Editing a minibinder against a DUF721 domain-containing protein

The target is a DUF721 domain-containing protein from Rheinheimera.

Target sequence: MASVKPGPEWLSRKLSARCQQQEQKLREVLQKLWPEWRQQGGLGLAYQLQFEHFPQSLLIHVLVPADQREPVLKALPGWQVQLQQTLFKKGIVLKPPLRHISVCSDFPQLDPRCFCVFAEHLTPSG

Starting binder sequence: SLFWSSLTEEQQELVRLSRKIRRVKASLKAKMLAEEGEEVPEEDAYSVYWQRFMKLVQQLSDDQLAVVNEYFEEEEEEEQQ

Predicted starting complex, target first:
């Protein structure tokens, strides 16, 4: 059995505070971009990240119905560019290539080693 | 400052490019609020700086980019006053 050793409280607090600030910026970016992505076929949004490697660890999952899959896949390179440029305005540099956004028919099982958010907080109800 | 001098030449160039990109965008916004002239070539400069910026971003490791992102955070906090 793996034993859990607490990390240095100082290091955990600093990383958590920094990650909270960066995650807030990410939420603002996605709130700005999501209405257009939804209009182009996105039904739902979730993202996952590892704070130790943010922002490059960012993976966004877009839930898409089967009949919208091809149009969304064609739009995906543009969505990645929008994401990079909008994050840049917030002072966050996201590295290519275009692997930060994936299209899915069901949200995958979330990696328990990652911080994960489902987008009900990003999408107005309705 | 001390944090600036700890950046590699490539990281410093990335920061310089980011500042140039922001200046060009601010200049374009200011000209849109004023009357336009024929002398607005900023779209070419923006594209050139952005291409160089993304090329450098692609060449840097994830760890090198993390330091640059931390530098931008420090800059933003100092400007909050």
């Amino acid at each position: 059995m793996a034993s859990v050793k607490p990390g240095p409280e100082w290091l955990s607090r600093k990383l958590s505070a920094r990650c909270q600030q960066q995650e807030q910026k990410l939420r603002e970016v996605l709130q700005k971009l999501w209405p257009e992505w939804r209009q182009q076929g996105g039904l739902g949004l979730a993202y996952q990240l590892q704070f130790e490697h943010f922002p490059q660890s960012l993976l966004i999952h877009v839930l898409v119905p089967a009949d919208q899959r091809e149009p969304v896949l064609k739009a995906l390179p543009g969505w990645q560019v929008q994401l990079q440029q909008t994050l840049f305005k917030k002072g966050i540099v996201l590295k290519p290539p275009l692997r930060h956004i994936s299209v899915c028919s069901d949200f995958p099982q979330l990696d328990p080693r990652c911080f994960c958010v489902f987008a009900e907080h990003l999408t107005p109800s309705g | 400052s001390l944090f600036w001098s700890s950046l590699t030449e490539e990281q410093q160039e990335l920061v310089r490019l980011s500042r140039k990109i922001r200046r060009v965008k601010a200049s374009l916004k200011a000209k849109m609020l004023a009357e336009e002239g024929e002398e607005v070539p900023e779209e070419d400069a923006y594209s050139v700086y952005w291409q160089r910026f993304m090329k450098l971003v692609q060449q840097l490791s994830d760890d090198q980019l993390a330091v640059v992102n931390e530098y931008f955070e420090e800059e933003e906090e100092e400007e909050q006053q």

All structures and binding effects described here are computed predictions, not experimental measurements.

Step 1. The edit is Ile21→Tyr, in the binder's first helix, where isoleucine rests against target Phe88. The variant is predicted to bind much more weakly than the starting design, which remains the current lead. No reliable binding arrangement emerges, so its contacts are unknown. Tyrosine may be too large for the space beside Phe88.

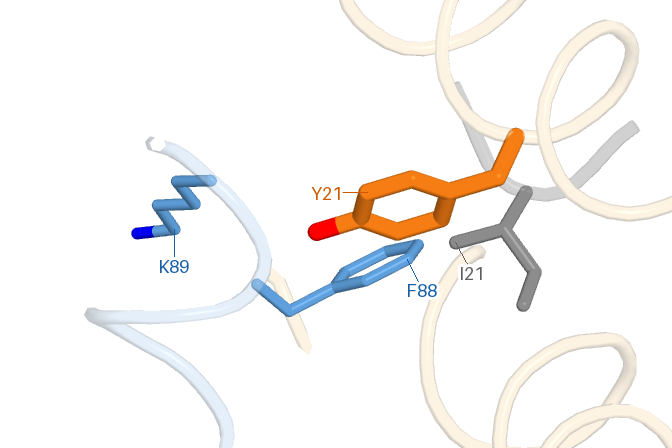
Ile21→Tyr near target Phe88 and Lys89, with the old side chain in gray, the new one in orange and target residues in blue. Throughout, dashed lines are the polar contacts of just the one model drawn; the description keeps to bonds found in a majority of the models.

Step 2. Val57→Ala shortens a side chain in the second helix that contacts target Val93 and Lys95. Predicted binding is reduced, and the edit is dropped. The variant cannot be placed on the target with confidence. Alanine probably leaves a gap where valine supplied nonpolar surface.

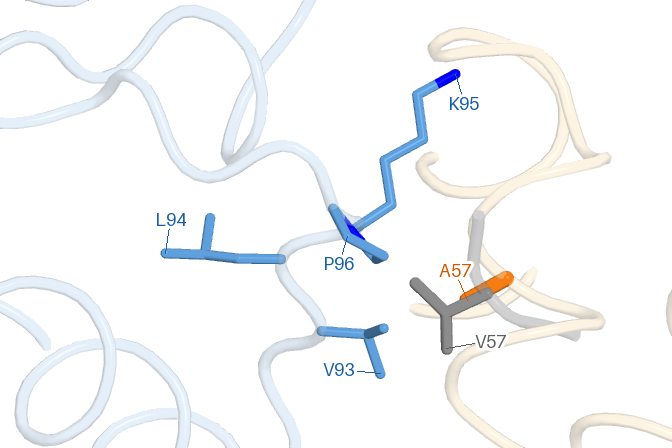
Val57→Ala beside target Val93, Leu94, Lys95 and Pro96.

Step 3. In Ser61→Asp + Glu73→Asp, the serine is a loop residue that grazes target Lys95. The glutamate, in the third helix, forms a salt bridge with target Arg18 and a hydrogen bond with Gln22. The pair is predicted to bind more weakly and is discarded. Its placement is uncertain. Aspartate at 73 keeps the charge but may lack the reach, although the loop edit could equally be responsible.

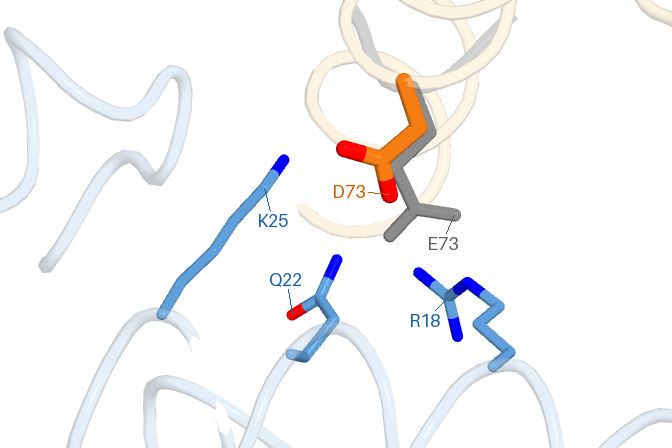
Glu73→Asp, overlaid on the earlier design's pose, with target Arg18, Gln22 and Lys25.

Step 4. Arg22→Asp reverses the charge of a first-helix residue that hydrogen-bonds to the backbone of target Phe88. Predicted binding is greatly reduced, so the current lead stands. No dependable complex is obtained. A likely reason is that short, negative aspartate cannot donate a hydrogen bond to a backbone carbonyl as arginine can.

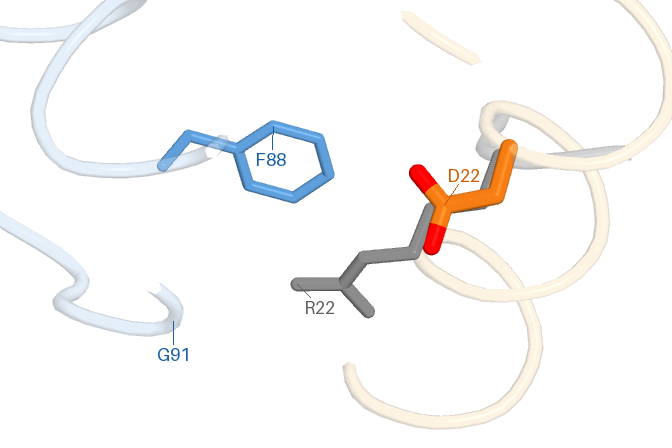
Arg22→Asp, overlaid on the earlier design's pose, with target Phe88 and Gly91.

Step 5. Ser18→Tyr + Glu76→Tyr replaces a first-helix serine touching target Phe88 and a third-helix glutamate paired with target Lys25. This design is predicted to bind more tightly and becomes the current lead. Binder Tyr18 lies against Phe88, Tyr76 lies along target Lys25, Lys89 and Lys90, and binder Glu77 takes over the salt bridge to Lys25. Lysine has a long hydrocarbon stem that an aromatic ring can cover, so the binder plausibly gains buried surface while keeping a charge pair. The tyrosines' separate contributions are unknown.

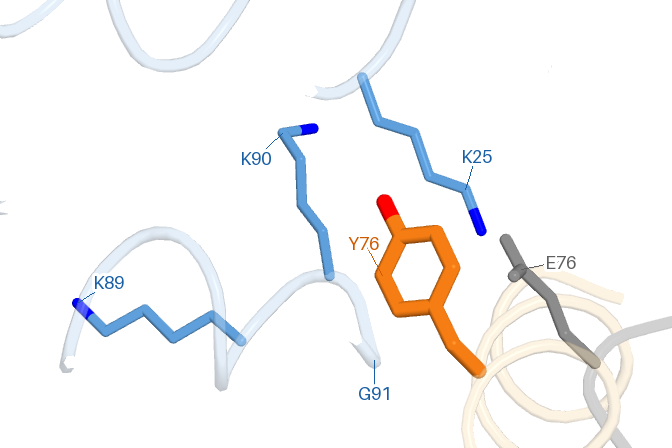
Glu76→Tyr among target Lys25, Lys89, Lys90 and Gly91.

Step 6. Glu70→Leu removes a third-helix carboxylate that forms a salt bridge with target Arg18. Predicted binding is essentially unchanged, and the current lead keeps its glutamate. Leucine only brushes Arg18. The bridge seems dispensable, perhaps because binder Glu73 pairs with the same arginine.

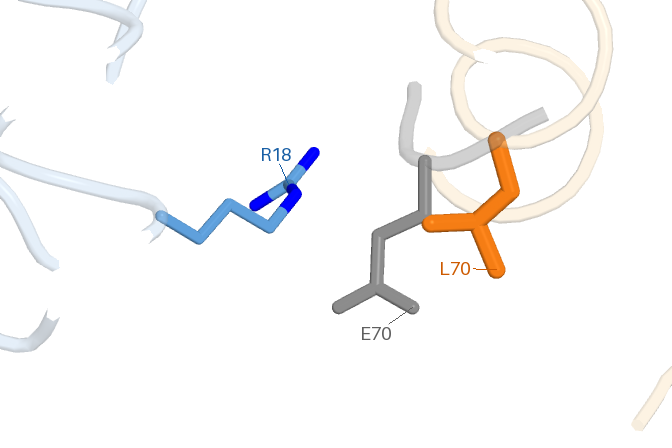
Glu70→Leu next to target Arg18.

Step 7. The edits are Tyr18→His + Asp63→Leu + Phe72→Asn + Glu73→Phe. Binder Tyr18 contacts target Phe88, Asp63 has no lasting partner on the target, Phe72 covers target Gly91 and Val93, and Glu73 bonds to target Arg18 and Gln22. The combination is predicted to bind far more weakly and is rejected. It yields no trustworthy structure for the complex. Losing nonpolar surface at 18 and 72 along with a charge pair may be too much, but no single edit can be blamed.

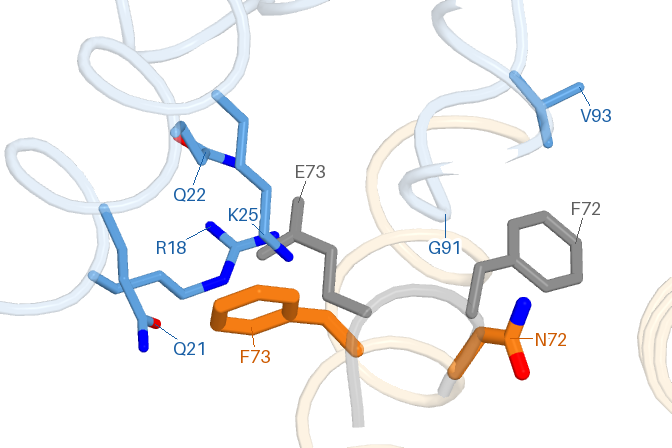
Glu73→Phe and Phe72→Asn, overlaid on the earlier design's pose, with target Arg18, Gln22, Gly91 and Val93.

Step 8. Phe72→Leu trims the side chain that faces Gly91 and Val93 in a target loop. Predicted binding is improved, and the variant becomes the current lead. Leucine touches both residues only lightly. Elsewhere, binder Tyr18 now reaches Gly91, Arg22 settles against target Phe88, and Glu73 lies closer along target Arg18 while losing its hydrogen bond to Gln22. The smaller side chain may let its neighbours seat better.

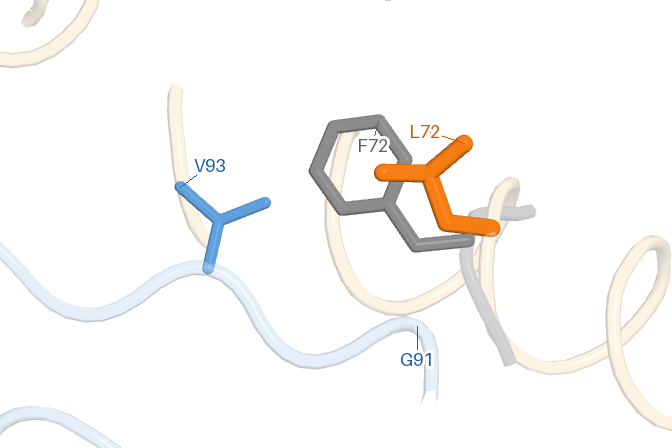
Phe72→Leu facing target Gly91 and Val93.

Step 9. Tyr18→Thr + Tyr76→Glu exchanges the rings that contact target Phe88 and Gly91, and target Lys25 and Lys90, respectively. The result is predicted to bind much more weakly and is not kept. Its position on the target is unresolved. Because these edits nearly reverse step 5, they support the inference that at least one ring matters.

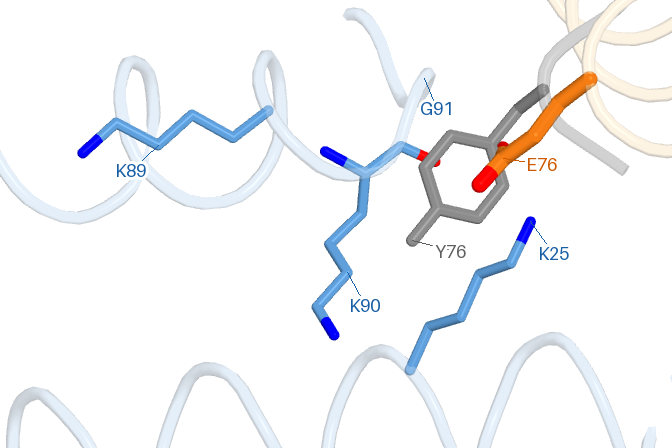
Tyr76→Glu, overlaid on the earlier design's pose, with target Lys25, Lys89, Lys90 and Gly91.

Step 10. This step combines Leu60→Ile + Asn69→Ser + Glu73→Ile + Tyr76→Phe. The backbone of binder loop residue Leu60 hydrogen-bonds to target Lys95, and Asn69 touches target Pro55 and bonds to the Val93 backbone. Glu73 pairs with target Arg18, while Tyr76 contacts target Lys25 and Lys90. Predicted binding stays about the same, as does the current lead. Ile60 keeps the backbone bond, Ser69 bonds to the backbone of Gly91 and Val93, Ile73 meets target Gln22, Gly91 and Ile92, and Phe76 just skims target Lys89. Gains and losses may cancel, and the salt bridge at 73 appears replaceable in this setting.

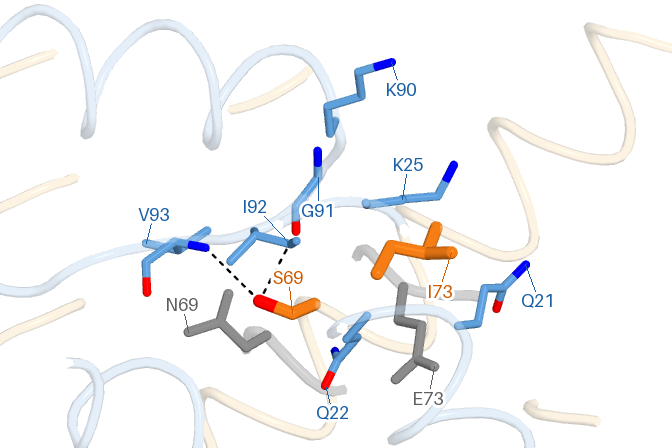
Glu73→Ile and Asn69→Ser near target Gln22, Gly91, Ile92 and Val93.

Step 11. The edits are Arg22→Lys + Lys25→Met + Leu65→Phe + Asn69→Gln. Binder Arg22 touches target Phe88 and bonds to the Lys89 backbone, while binder Lys25 sits near the like charge of Lys89. In the third helix, Leu65 contacts target Lys95, and Asn69 engages target Pro55 and Val93. The design is predicted to bind much more tightly, and all four edits pass into the current lead. Lys22 preserves arginine's contacts, Met25 lies against target Gln85, Phe88 and Lys89, Phe65 spans Val93 and Lys95, and Gln69 bonds to the backbone of both Gly91 and Val93. Binder Tyr18 gains hydrogen bonds to the Phe88 and Gly91 backbone, and binder Tyr46 bonds to Gln85, though Leu60 loses its bond to Lys95. Relief of charge repulsion and fuller packing probably both help, but the credit belongs to the set.

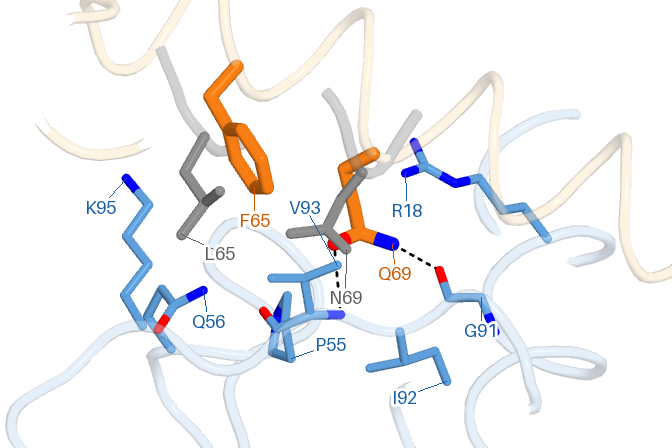
Asn69→Gln and Leu65→Phe near target Pro55, Gly91, Val93 and Lys95.

Step 12. Lys22→Trp puts a bulky ring in place of the binder lysine that touches target Phe88 and bonds to the Lys89 backbone. Predicted binding is sharply reduced, and lysine stays. The variant finds no convincing docked position. Taken with step 4, this suggests that the site needs a slender, flexible, positive donor.

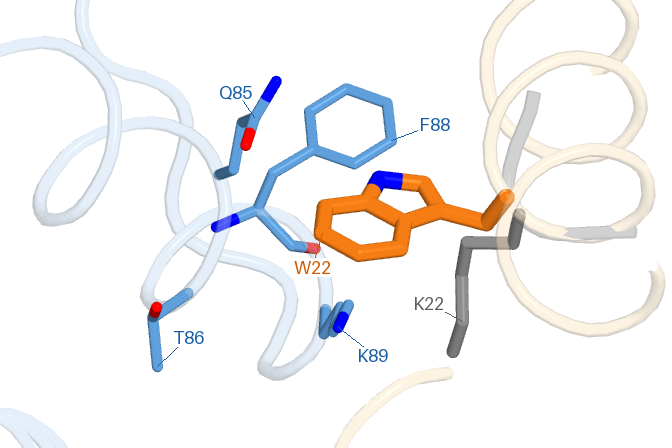
Lys22→Trp, overlaid on the earlier design's pose, with target Gln85, Thr86, Phe88 and Lys89.

Step 13. Met25→Phe + Phe53→Val + Glu73→Asn + Glu77→Asp alters all three helices. Binder Met25 contacts target Gln85, Phe88 and Lys89, and Phe53 bridges target Phe88 and Val93. Glu73 bonds to target Arg18 and Gln22, and Glu77 pairs with target Lys25. The variant is predicted to bind more weakly and is set aside. Phe25 retains only Lys89, Val53 retains only Phe88, and Asn73 makes glancing contacts, although Asp77 keeps its salt bridge. Binder Tyr18 also loses its backbone bonds to the target. Looser packing around Phe88 and Val93 is a plausible cause.

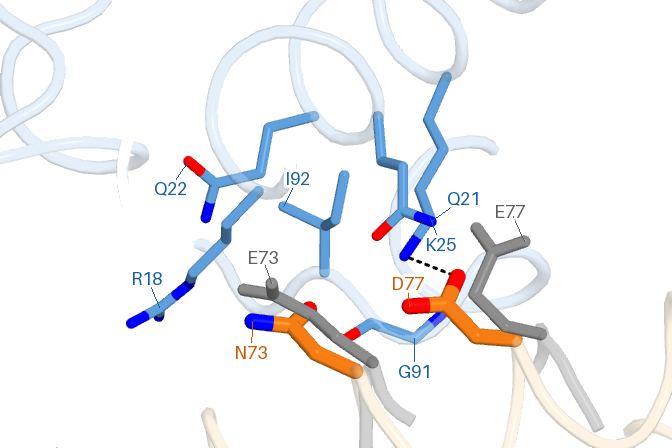
Glu73→Asn and Glu77→Asp near target Arg18, Gln21, Gln22 and Lys25.

Step 14. In Ile21→Val + Met25→Tyr + Leu72→Ile + Tyr76→Asn, the first two binder residues contact target Phe88 and Leu72 touches target Gly91. Tyr76 lies along target Lys25, Lys89 and Lys90, hydrogen-bonding to the last. Predicted binding is greatly reduced, and none of the edits is retained. Val21 and Ile72 keep their partners, but Tyr25 engages only Lys89 and Asn76 only the Lys90 backbone. Binder Tyr18 and Lys22 also lose bonds to the target backbone. The new hydrogen bonds at 25 and 76 apparently cannot make up for what is lost.

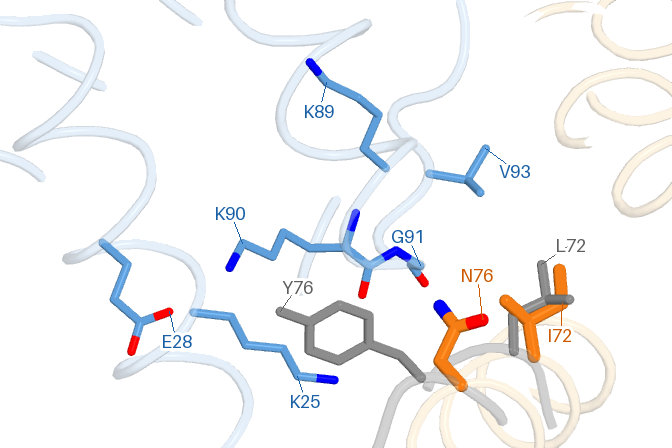
Tyr76→Asn and Leu72→Ile near target Lys25, Lys89, Lys90 and Gly91.

Step 15. Next comes Tyr18→Gln + Phe53→Glu + Glu70→Asp + Tyr76→His. The three original rings cover target Phe88, Gly91, Val93 and the lysines 25, 89 and 90, while Glu70 pairs with target Arg18. This design is predicted to bind far more weakly, leaving the current lead in place. No credible bound arrangement is found. Placing a charge at 53, against nonpolar Phe88 and Val93, is probably costly, though its effect is not isolated.

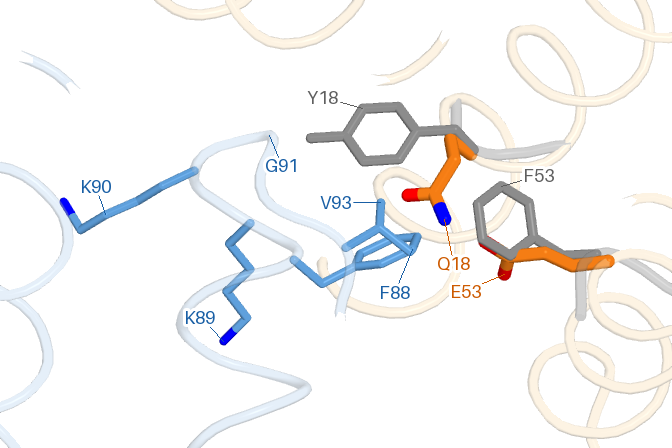
Tyr18→Gln and Phe53→Glu, overlaid on the earlier design's pose, with target Phe88, Gly91 and Val93.

Step 16. Leu72→Ile + Tyr76→Ala changes the residue against target Gly91 and the ring along the three target lysines. Predicted binding is strongly reduced, and both edits are dropped. Ile72 still touches Gly91, but Ala76 reaches only Lys90. Binder Lys22 loses its bond to the Lys89 backbone, and Glu70 its bridge to target Arg18. The missing ring is the more visible cause, yet Ile72 appears both here and in step 14, and its β-branched shape, less suited to a helix, may contribute.

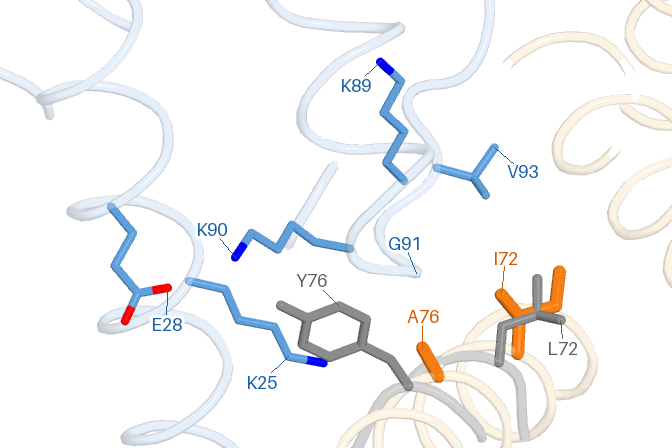
Tyr76→Ala and Leu72→Ile near target Lys25, Lys89, Lys90 and Gly91.

Step 17. Glu70→Gln + Leu72→Asn neutralizes a partner of target Arg18 and makes the residue against target Gly91 polar. The pair is predicted to bind much more weakly and is not adopted. Gln70 has no lasting target contact. Asn72 bonds to the Gly91 backbone and touches target Val93, while binder Tyr18 loses its hold on Gly91 and its bond to the Phe88 backbone. Since removing the charge at 70 made little difference in step 6, Asn72 is the likelier cause, perhaps by competing with Tyr18 for Gly91.

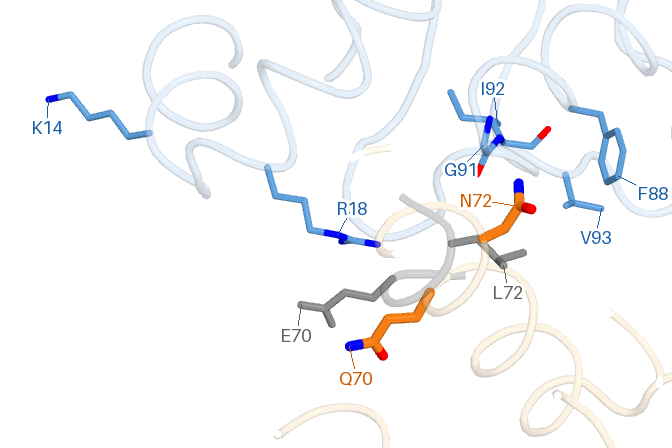
Leu72→Asn and Glu70→Gln near target Arg18, Phe88, Gly91 and Val93.

The best design is that of step 11, predicted to bind much more tightly than the start through a confidently modelled interface. It carries Ser18→Tyr + Arg22→Lys + Lys25→Met + Leu65→Phe + Asn69→Gln + Phe72→Leu + Glu76→Tyr.

Final binder sequence: SLFWSSLTEEQQELVRLYRKIKRVMASLKAKMLAEEGEEVPEEDAYSVYWQRFMKLVQQLSDDQFAVVQEYLEEEYEEEQQ

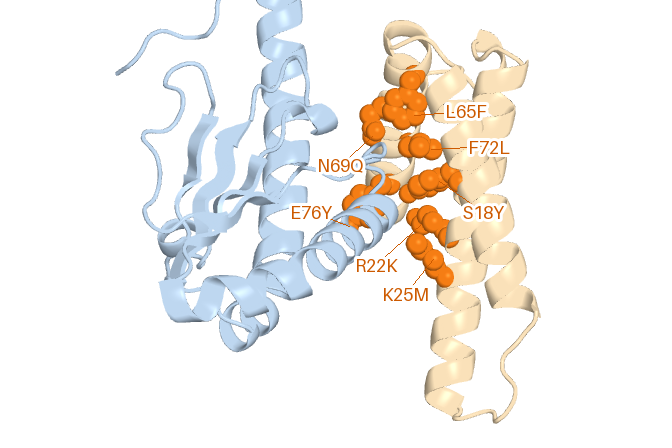
The final complex, with the target in pale blue, the binder in pale orange and side chains that differ from the start as orange spheres.

For this target, the predictions favor a close-fitting, largely nonpolar surface around Phe88 and the loop from Gly91 to Pro96. Binder Tyr18, Ile21, Met25, Trp50 and Phe53 surround Phe88, while Met54, Val57 and Phe65 follow the loop, with a medium-sized leucine at 72. They also favor hydrogen-bond donors directed at the target backbone: tyrosine at 18, lysine or arginine at 22, and glutamine at 69. Along the target's lysines, the preferred design has an aromatic ring at 76 and uncharged methionine at 25. Binder Asp62, Glu70, Glu73 and Glu77 complement target Lys95, Arg18 and Lys25, although the bridges at 70 and 73 appear individually replaceable.

The predictions argue against a bulky ring at 21 or 22, an acid at 22, and shrinking Val57. With less certainty, because the edits came in groups, they disfavor replacing the rings at 18, 53 and 76 with smaller or more polar side chains, placing a ring at 25, and putting asparagine or isoleucine at 72.